# An antibody Fv against a diatom ACB domain

The target is an acyl-CoA-binding (ACB) domain-containing protein from the diatom group Thalassiosirophycidae, and the sequence used here may be just one domain of it.

Target sequence: MTVTAEQFEAVAKLVGDKDTPTARESTRGEKLRLYGLYKRATVPSTDMPARPGVFKIEARSKWDAWKAEDGLSVEEARQAYVDLAKELVGKPVEDALAS

Starting Fv, comprising heavy (HC) and light (LC) chain variable domains: VH: QVQLQQSDAELVKPGASVKISCKASGYTFTNNGIHWVKQKPEQGLEWIGYIEPEDGETKYNEKFKGKATLTADKSSSTAYMQLNSLTSEDSAVYFCKMLRGKYWGQGTTLTVSS VL: DIVMTQSQKFMSTSLGNRVSVTCKASQNVGNKVAWFQQKPGQSPKTLIYSASYRFSGVPDRFTGSGSGTDFTLTINNVQSEDLAEYFCQQTFSDPRTFGGGTKLEIK

The two are predicted to dock like this:
């Protein structure tokens, strides 16, 4: 067992913190993927809302990113989230995982 | 390489307004906010506020509300700070700084003189 | 507003020594403290974020520590280029506030 729920939540808090510097710049795609993995890891599939209307461009992109992660288990989504966060943020994520 | 390039020093009269620019390069401007900081030798550093260029969201230190107005132009990757109703107390060096990163602009010296 | 106090306005040391710059927050700020270096005539340079994490390019001799209310920037093996003023800043709550600064002189 590689990533606990507690480790995942600590990492997610770092990523969501407005002031957390990054080791490198994330792309829009990476930001969307973090969002999708987070939703997959925290919201049951049965609670997924309908896809937003075509004029809600940003909301649709977020929904699509979430939907794209349907194939992962919660544990797989946590691991993928933490792996991407480690690459983007660096040492603070590594330290959160070591504790 | 990330760079925040600020506009040149300004010498202005009391009561005037000035607009200081901060042009970002080397990163995606809408991915990161811009802080503004005031420095006077005896007062040290004061946080003015920040702007998120993606949606134009701003936050101000209460001390600078009405004095400073922060804007951003996504098409030119430039953040701006306008200072109104200038007095000698506004004479300072002003810095822009990347919100999530180590990079600072070079500073813009403002001198308000009669 | 959270007041950040750097009680040492001036410090003097010799090359190769270890020096510690302290910063005290008026309330618990967790680890939300940054340290800045400003050399004469230059803009500030960010050294440390989240109390203890160095930005890339910052020499290992700079070490940040502390949490809650008491924070320390330690400079080991002080070099001549470390002549600067050092500021802490809390980023826990707005308005973000800076310490008054500590000027390091190297004899």
């Amino acid at each position: 067992m590689t990533v606990t729920a507690e480790q995942f939540e600590a990492v997610a808090k770092l990523v969501g913190d407005k002031d957390t510097p990054t080791a490198r710049e994330s792309t829009r795609g990476e930001k969307l993927r973090l969002y999708g993995l987070y939703k997959r890891a925290t919201v049951p599939s049965t609670d997924m809302p309908a896809r937003p209307g075509v004029f809600k461009i940003e909301a649709r992109s977020k929904w699509d990113a979430w939907k794209a992660e349907d194939g992962l288990s919660v544990e797989e989504a946590r691991q993928a989230y933490v792996d991407l966060a480690k690459e983007l943020v660096g040492k603070p994520v590594e330290d959160a995982l070591a504790s | 390489q990330v760079q925040l390039q600020q506009s040149d020093a300004e010498l202005v009269k009391p009561g005037a307004s000035v607009k200081i620019s901060c042009k970002a390069s080397g990163y995606t401007f809408t991915n990161n906010g811009i802080h503004w900081v005031k420095q006077k030798p005896e007062q040290g550093l004061e946080w003015i506020g920040y702007i998120e260029p993606e949606d134009g969201e701003t936050k101000y230190n209460e001390k600078f509300k009405g004095k400073a107005t922060l804007t951003a132009d996504k098409s030119s990757s430039t953040a701006y700070m306008q200072l109104n109703s200038l007095t000698s107390e506004d004479s300072a060096v002003y810095f822009c700084k990347m919100l999530r990163g180590k990079y600072w602009g070079q500073g813009t010296t403002l001198t308000v003189s009669s | 507003d959270i007041v950040m106090t750097q009680s040492q306005k001036f410090m003097s040391t010799s090359l190769g020594n270890r020096v510690s710059v302290t910063c005290k927050a008026s309330q618990n700020v967790g680890n939300k403290v940054a340290w800045f270096q400003q050399k004469p005539g230059q803009s500030p340079k960010t050294l440390i974020y989240s109390a203890s994490y160095r930005f890339s390019g910052v020499p290992d001799r700079f070490t940040g520590s502390g949490s809650g209310t008491d924070f320390t920037l330690t400079i080991n093996n002080v070099q001549s280029e470390d002549l600067a003023e050092y500021f802490c800043q809390q980023t826990f709550s707005d308005p973000r506030t800076f310490g008054g600064g500590t000027k390091l002189e190297i004899k």

The site centers on a charged target loop that includes D17, K18, D19, T20, P21, T22, E25 and S26, bordered by helical residues such as K31, K91, P92 and D95. All structures and binding effects described here come from computer modelling, with no laboratory measurement behind them.

Numbering runs sequentially along each chain rather than following an antibody scheme. Binder residues are marked HC or LC, and unmarked residues belong to the target. Each candidate is built on, and compared with, the parent sequence, meaning the best design up to that point.

## CDR-H3 and the contacts around the target loop

The first candidate is HC G101L + LC F55L. HC G101, in CDR-H3, has no stable contact with the target, while LC F55, in CDR-L2, rests against P21. The pair is computed to be highly unfavorable and is not kept. No reliable binding pose emerges. Aromatic rings stack well on proline, so losing one may matter, but this candidate cannot separate the two substitutions.

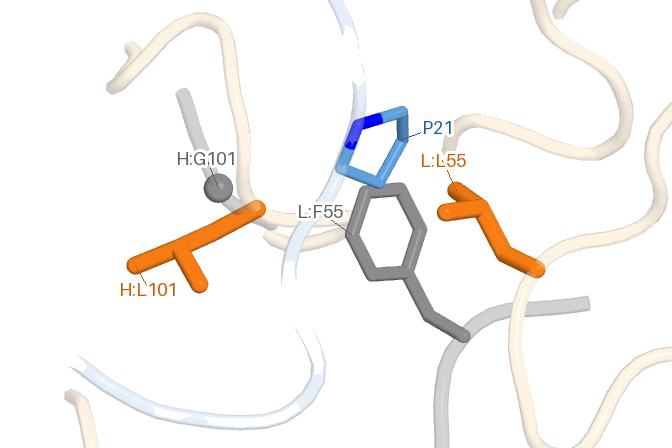
HC G101L + LC F55L are shown with target P21, with old side chains in gray, new ones in orange and target residues in blue. Each close-up shows one of several predicted models, with close polar atoms joined by dashes; the description keeps to bonds found in a majority of the models.

LC R96Y replaces a CDR-L3 arginine that forms a salt bridge with D19. It is predicted to be severely damaging, and the arginine stays. The model cannot place this Fv with confidence. Tyrosine can donate a hydrogen bond but has no positive charge, which suggests that D19 needs a cationic partner here.

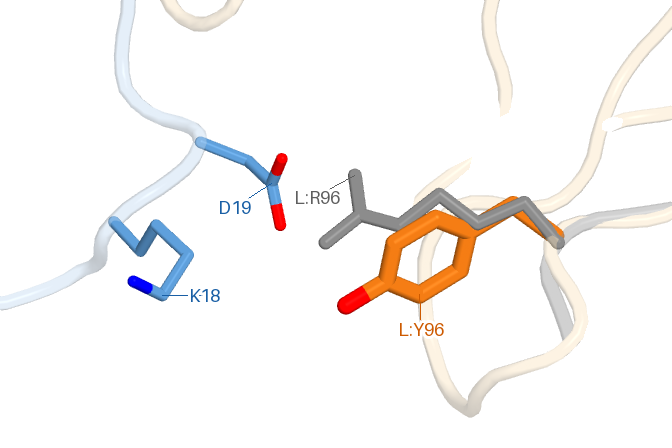
LC R96Y is overlaid on the parent's pose beside target K18 and D19.

In CDR-H3, HC L99 lies against K18, and the next candidate is HC L99Y. The computed effect is strongly unfavorable, so the parent sequence stands. With no dependable pose to inspect, one can only infer that the larger, rigid ring crowds the target loop or neighboring binder residues.

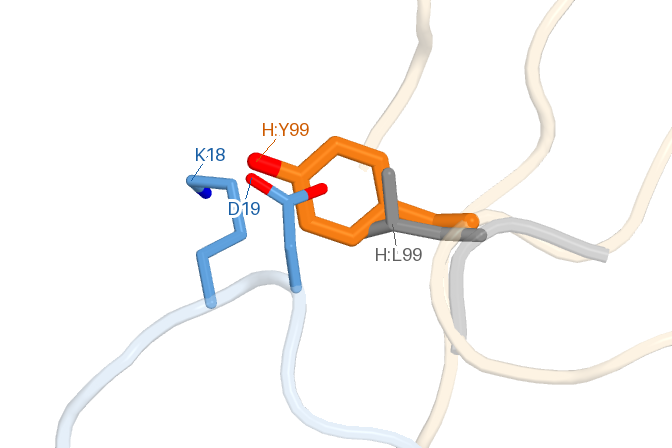
HC L99Y is superimposed on the parent's pose near target K18 and D19.

HC G101L is then tested alone, at the CDR-H3 glycine that makes no lasting target contact. It is predicted to be very damaging and is discarded. The complex again lacks a credible pose, and lost contacts offer no explanation. Glycine permits backbone angles and tight spacing that leucine does not, so it may help shape CDR-H3. This substitution alone could account for the first candidate's result, leaving the effect of LC F55L unknown.

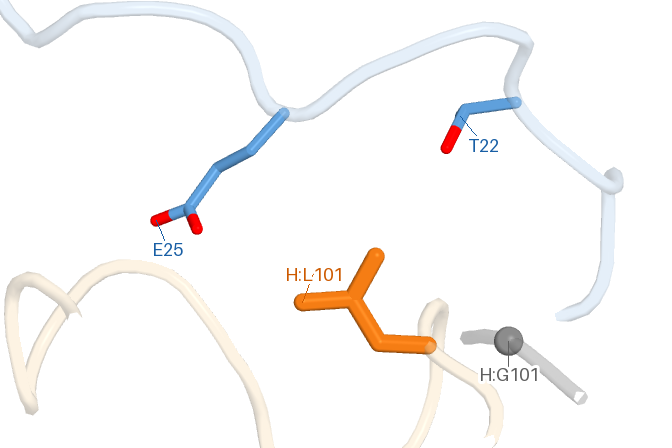
HC G101L is shown with target T22 and E25.

HC Y50H alters a CDR-H2 tyrosine that packs against K18. The change is computed to be highly unfavorable, and the tyrosine is retained. No well-defined pose results. A tyrosine ring offers a broad, electron-rich face to a lysine side chain, and the smaller, more polar histidine is probably a poor replacement.

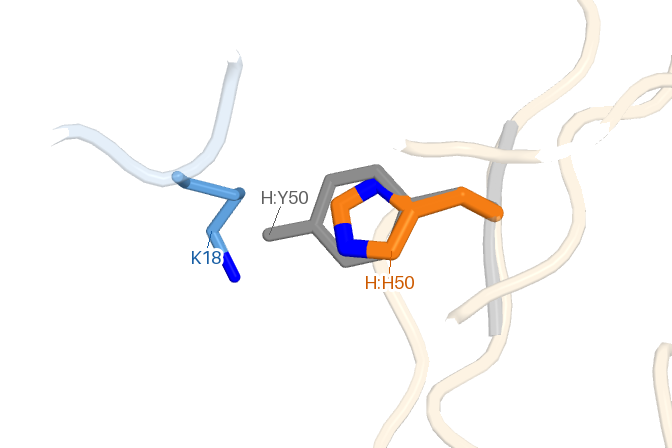
HC Y50H is placed on the parent's pose next to target K18.

## HC position 99 and the CDR-L2 side

HC L99A shortens the leucine that contacts K18 to a methyl group. This is predicted to be advantageous, and the candidate becomes the parent sequence. The alanine only grazes K18 and D19, but its neighbors rearrange. HC H35 gains a hydrogen bond to D19, and HC R100 gives up a hydrogen bond to the backbone of K18 while gaining one to that of L14. Removing bulk appears to let the target loop settle against other binder residues.

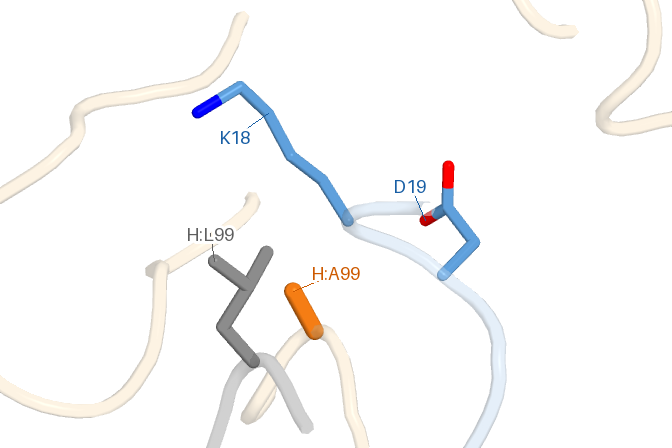
HC L99A is shown beside target K18 and D19.

HC K59T + LC S52K changes a residue in CDR-H2 and one in CDR-L2, neither of which touches the target consistently. The combination is computed to be favorable, and both substitutions join HC L99A in the parent sequence. LC K52 now forms a salt bridge with D95, while HC T59 brushes K18. The new charge pair is a plausible source of the gain, as is the removal of a positive charge near K18. Neither substitution is tested alone, so the credit cannot be assigned.

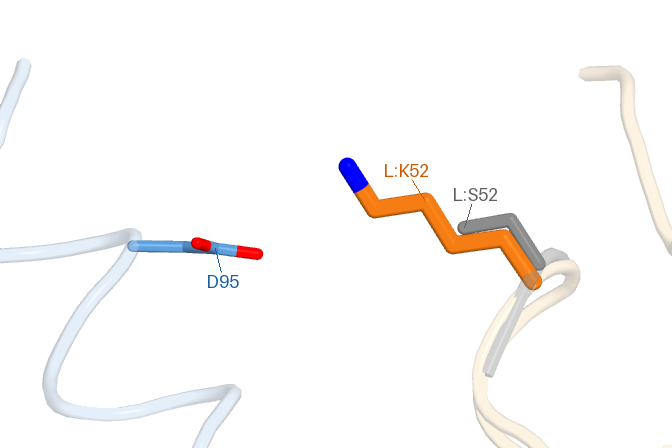
The LC S52K substitution is shown with target D95.

HC A99D puts a carboxylate where alanine lightly touches K18 and D19. The prediction is that it is severely damaging, and alanine remains. No trustworthy pose is found. Although aspartate could in principle pair with K18, it would also lie near D19, and repulsion or the cost of burying a charge may dominate.

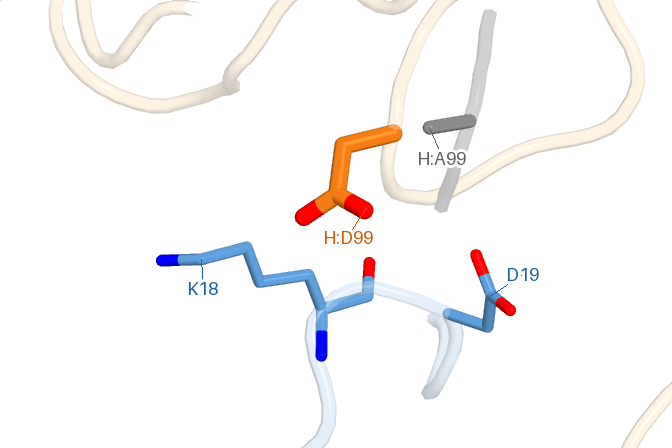
HC A99D is shown near target K18 and D19.

LC Y53A + LC F55G removes two aromatic rings from CDR-L2. LC Y53 packs against K91, P92 and D95 and hydrogen-bonds to D95, while LC F55 covers P21. Together the substitutions are computed to be strongly unfavorable, and neither is adopted. LC A53 keeps only a faint contact with D95, LC G55 has no stable contact, and the salt bridge from LC K52 to D95 disappears. The rings probably supply a packing surface for the prolines and support the adjacent charge pair, though their separate contributions are unresolved.

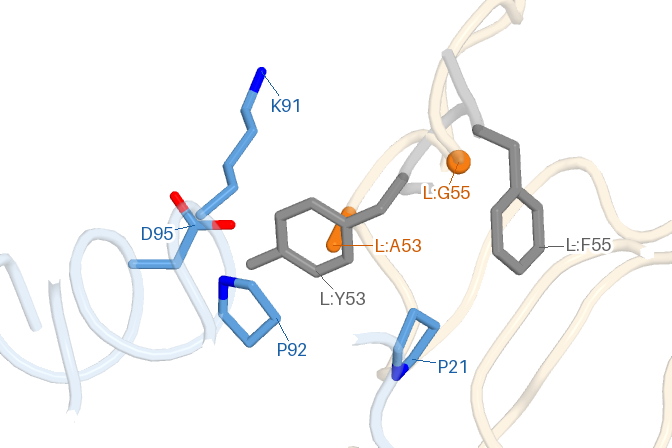
LC Y53A + LC F55G are shown with target P21, K91, P92 and D95.

## CDR-H1 and CDR-H3

HC N31D acts on a CDR-H1 asparagine that packs against E25 and hydrogen-bonds to E25, K31 and the backbone of S26. Despite the similar shape of the two side chains, it is predicted to be highly damaging and is rejected. The aspartate forms a salt bridge with target K31 but places its negative charge close to E25. HC T28 also loses its hydrogen bonds to E25, and HC R100 stops packing against D19. A neutral amide can both donate and accept hydrogen bonds, which likely suits this mixed-charge patch better than a carboxylate does.

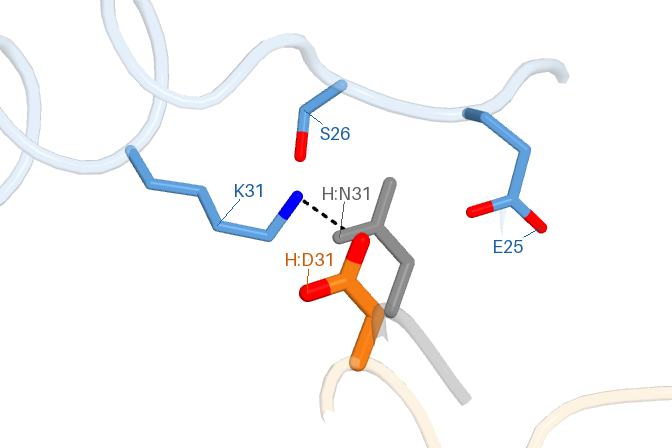
HC N31D is shown with target E25, S26 and K31.

HC N31E + HC R100N changes the same asparagine, with its bonds to E25, S26 and K31, along with a CDR-H3 arginine. In the parent sequence, HC R100 hydrogen-bonds to the backbone of L14, V15, D17 and T20 and packs against K18, D19 and T20. This candidate is computed to be very unfavorable, so both residues are kept as they were. Its pose is too uncertain to interpret. Glutamate may repel E25, and asparagine lacks the reach and the many hydrogen-bond donors of arginine. Either change or both could be responsible.

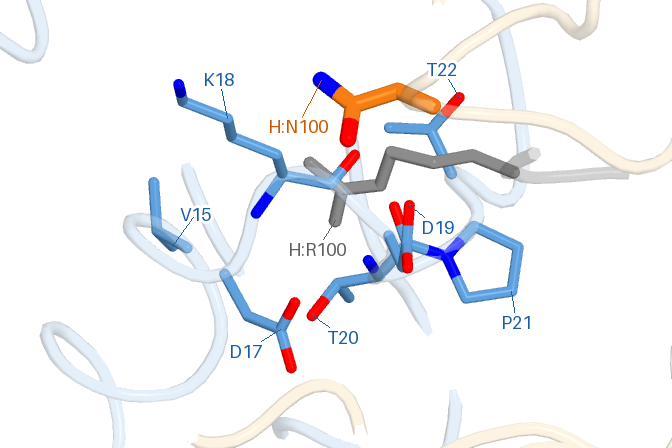
HC R100N is shown among target V15, D17, K18, D19, T20, P21 and T22.

With HC A99Y, a large aromatic side chain replaces the alanine that skims K18 and D19. The substitution is predicted to be severely damaging, leaving the parent sequence unchanged. The model finds no convincing pose. Tyrosine has now fared poorly against both leucine and alanine, consistent with limited room at this position.

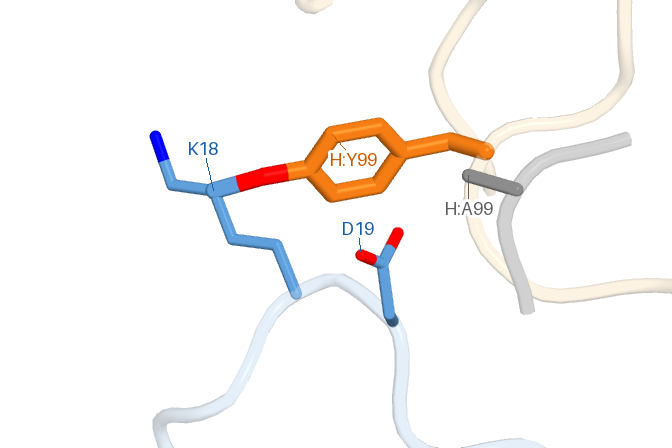
HC A99Y is shown beside target K18 and D19.

HC A99N + LC R96Y alters two neighbors of K18 and D19. The alanine touches both lightly, and the arginine pairs with D19 while lying near the like charge of K18. The computed result is strongly unfavorable, and the pair is dropped. No reliable pose is obtained. Because LC R96Y was highly damaging alone in an earlier parent, loss of the salt bridge may suffice as an explanation, and little can be concluded about asparagine at HC 99.

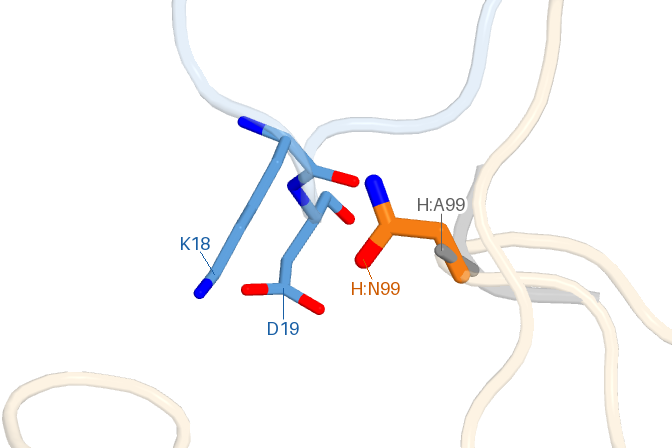
The HC A99N substitution is overlaid on the parent's pose near target K18 and D19.

HC N32S shortens a CDR-H1 residue that has no persistent target contact. It is predicted to be advantageous and is carried into the parent sequence. The serine makes no steady contact either, and some packing is lost, between HC N31 and E25 and between HC R100 and D19. The contacts therefore do not explain the gain, which may reflect an indirect effect on loop shape.

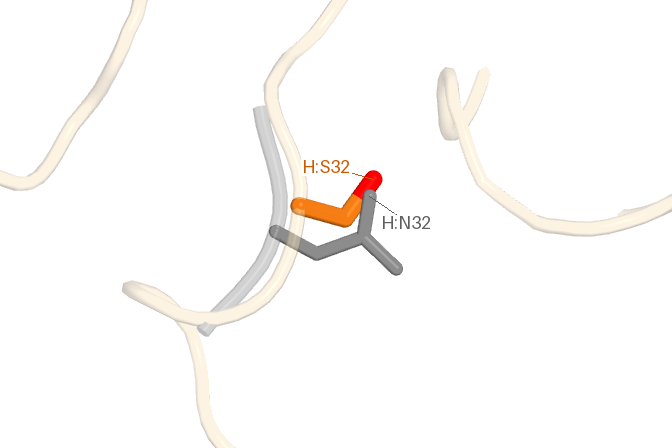
HC N32S is shown with no target residue close enough to be drawn.

HC A99Q introduces a longer, neutral polar side chain at the alanine bordering K18 and D19. It is computed to be unfavorable, though less so than aspartate or tyrosine was, and alanine is retained. The glutamine packs against both residues and hydrogen-bonds to D19, but HC H35 loses its own bond to D19. HC R100 regains its bond to the K18 backbone and stops packing against T20, while HC N31 packs against E25 again. Glutamine seems to displace a better arrangement, illustrating that more direct contact need not improve a design.

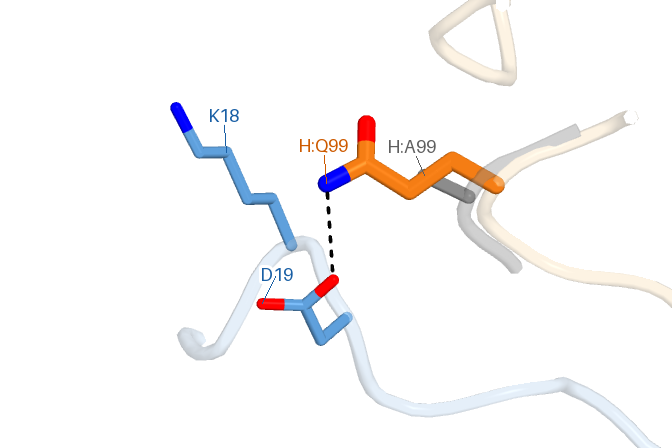
HC A99Q is shown with target K18 and D19.

## The resulting interface

The best design carries HC N32S + HC K59T + HC L99A + LC S52K. It is computed to be far more favorable than the starting Fv, although its modelled interface is only moderately confident.

Its sequence is: VH: QVQLQQSDAELVKPGASVKISCKASGYTFTNSGIHWVKQKPEQGLEWIGYIEPEDGETTYNEKFKGKATLTADKSSSTAYMQLNSLTSEDSAVYFCKMARGKYWGQGTTLTVSS VL: DIVMTQSQKFMSTSLGNRVSVTCKASQNVGNKVAWFQQKPGQSPKTLIYSAKYRFSGVPDRFTGSGSGTDFTLTINNVQSEDLAEYFCQQTFSDPRTFGGGTKLEIK

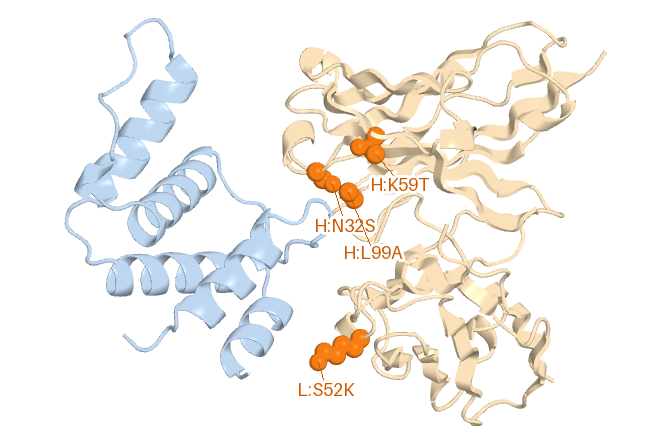
The whole final complex is shown with the target in pale blue, the binder in pale orange and side chains that differ from the start as orange spheres.

Around the target loop, the predictions favor arginine at LC 96 to pair with D19 and tyrosine at HC 50 to lie against K18. They favor a small, nonpolar alanine at HC 99, which appears to leave room for HC H35 to reach D19, and glycine over leucine at HC 101. The best model also has HC R100 bonding to the loop's backbone and LC K32 pairing with D17, though neither is tested in isolation.

At E25, S26 and K31, the predictions favor neutral hydrogen bonding from HC N31, supported by HC T28, with serine at HC 32. Toward P21, P92 and D95, they favor retaining the aromatic surface of LC Y53 and LC F55, beside the untested framework residue LC Y49. Lysine at LC 52, which pairs with D95, is favored in combination with threonine at HC 59.

The changes to avoid, according to the predictions, are acidic side chains at HC 31 or HC 99, bulk at HC 99 or HC 101, loss of the positive charge at LC 96, a smaller ring at HC 50, and removal of both CDR-L2 rings.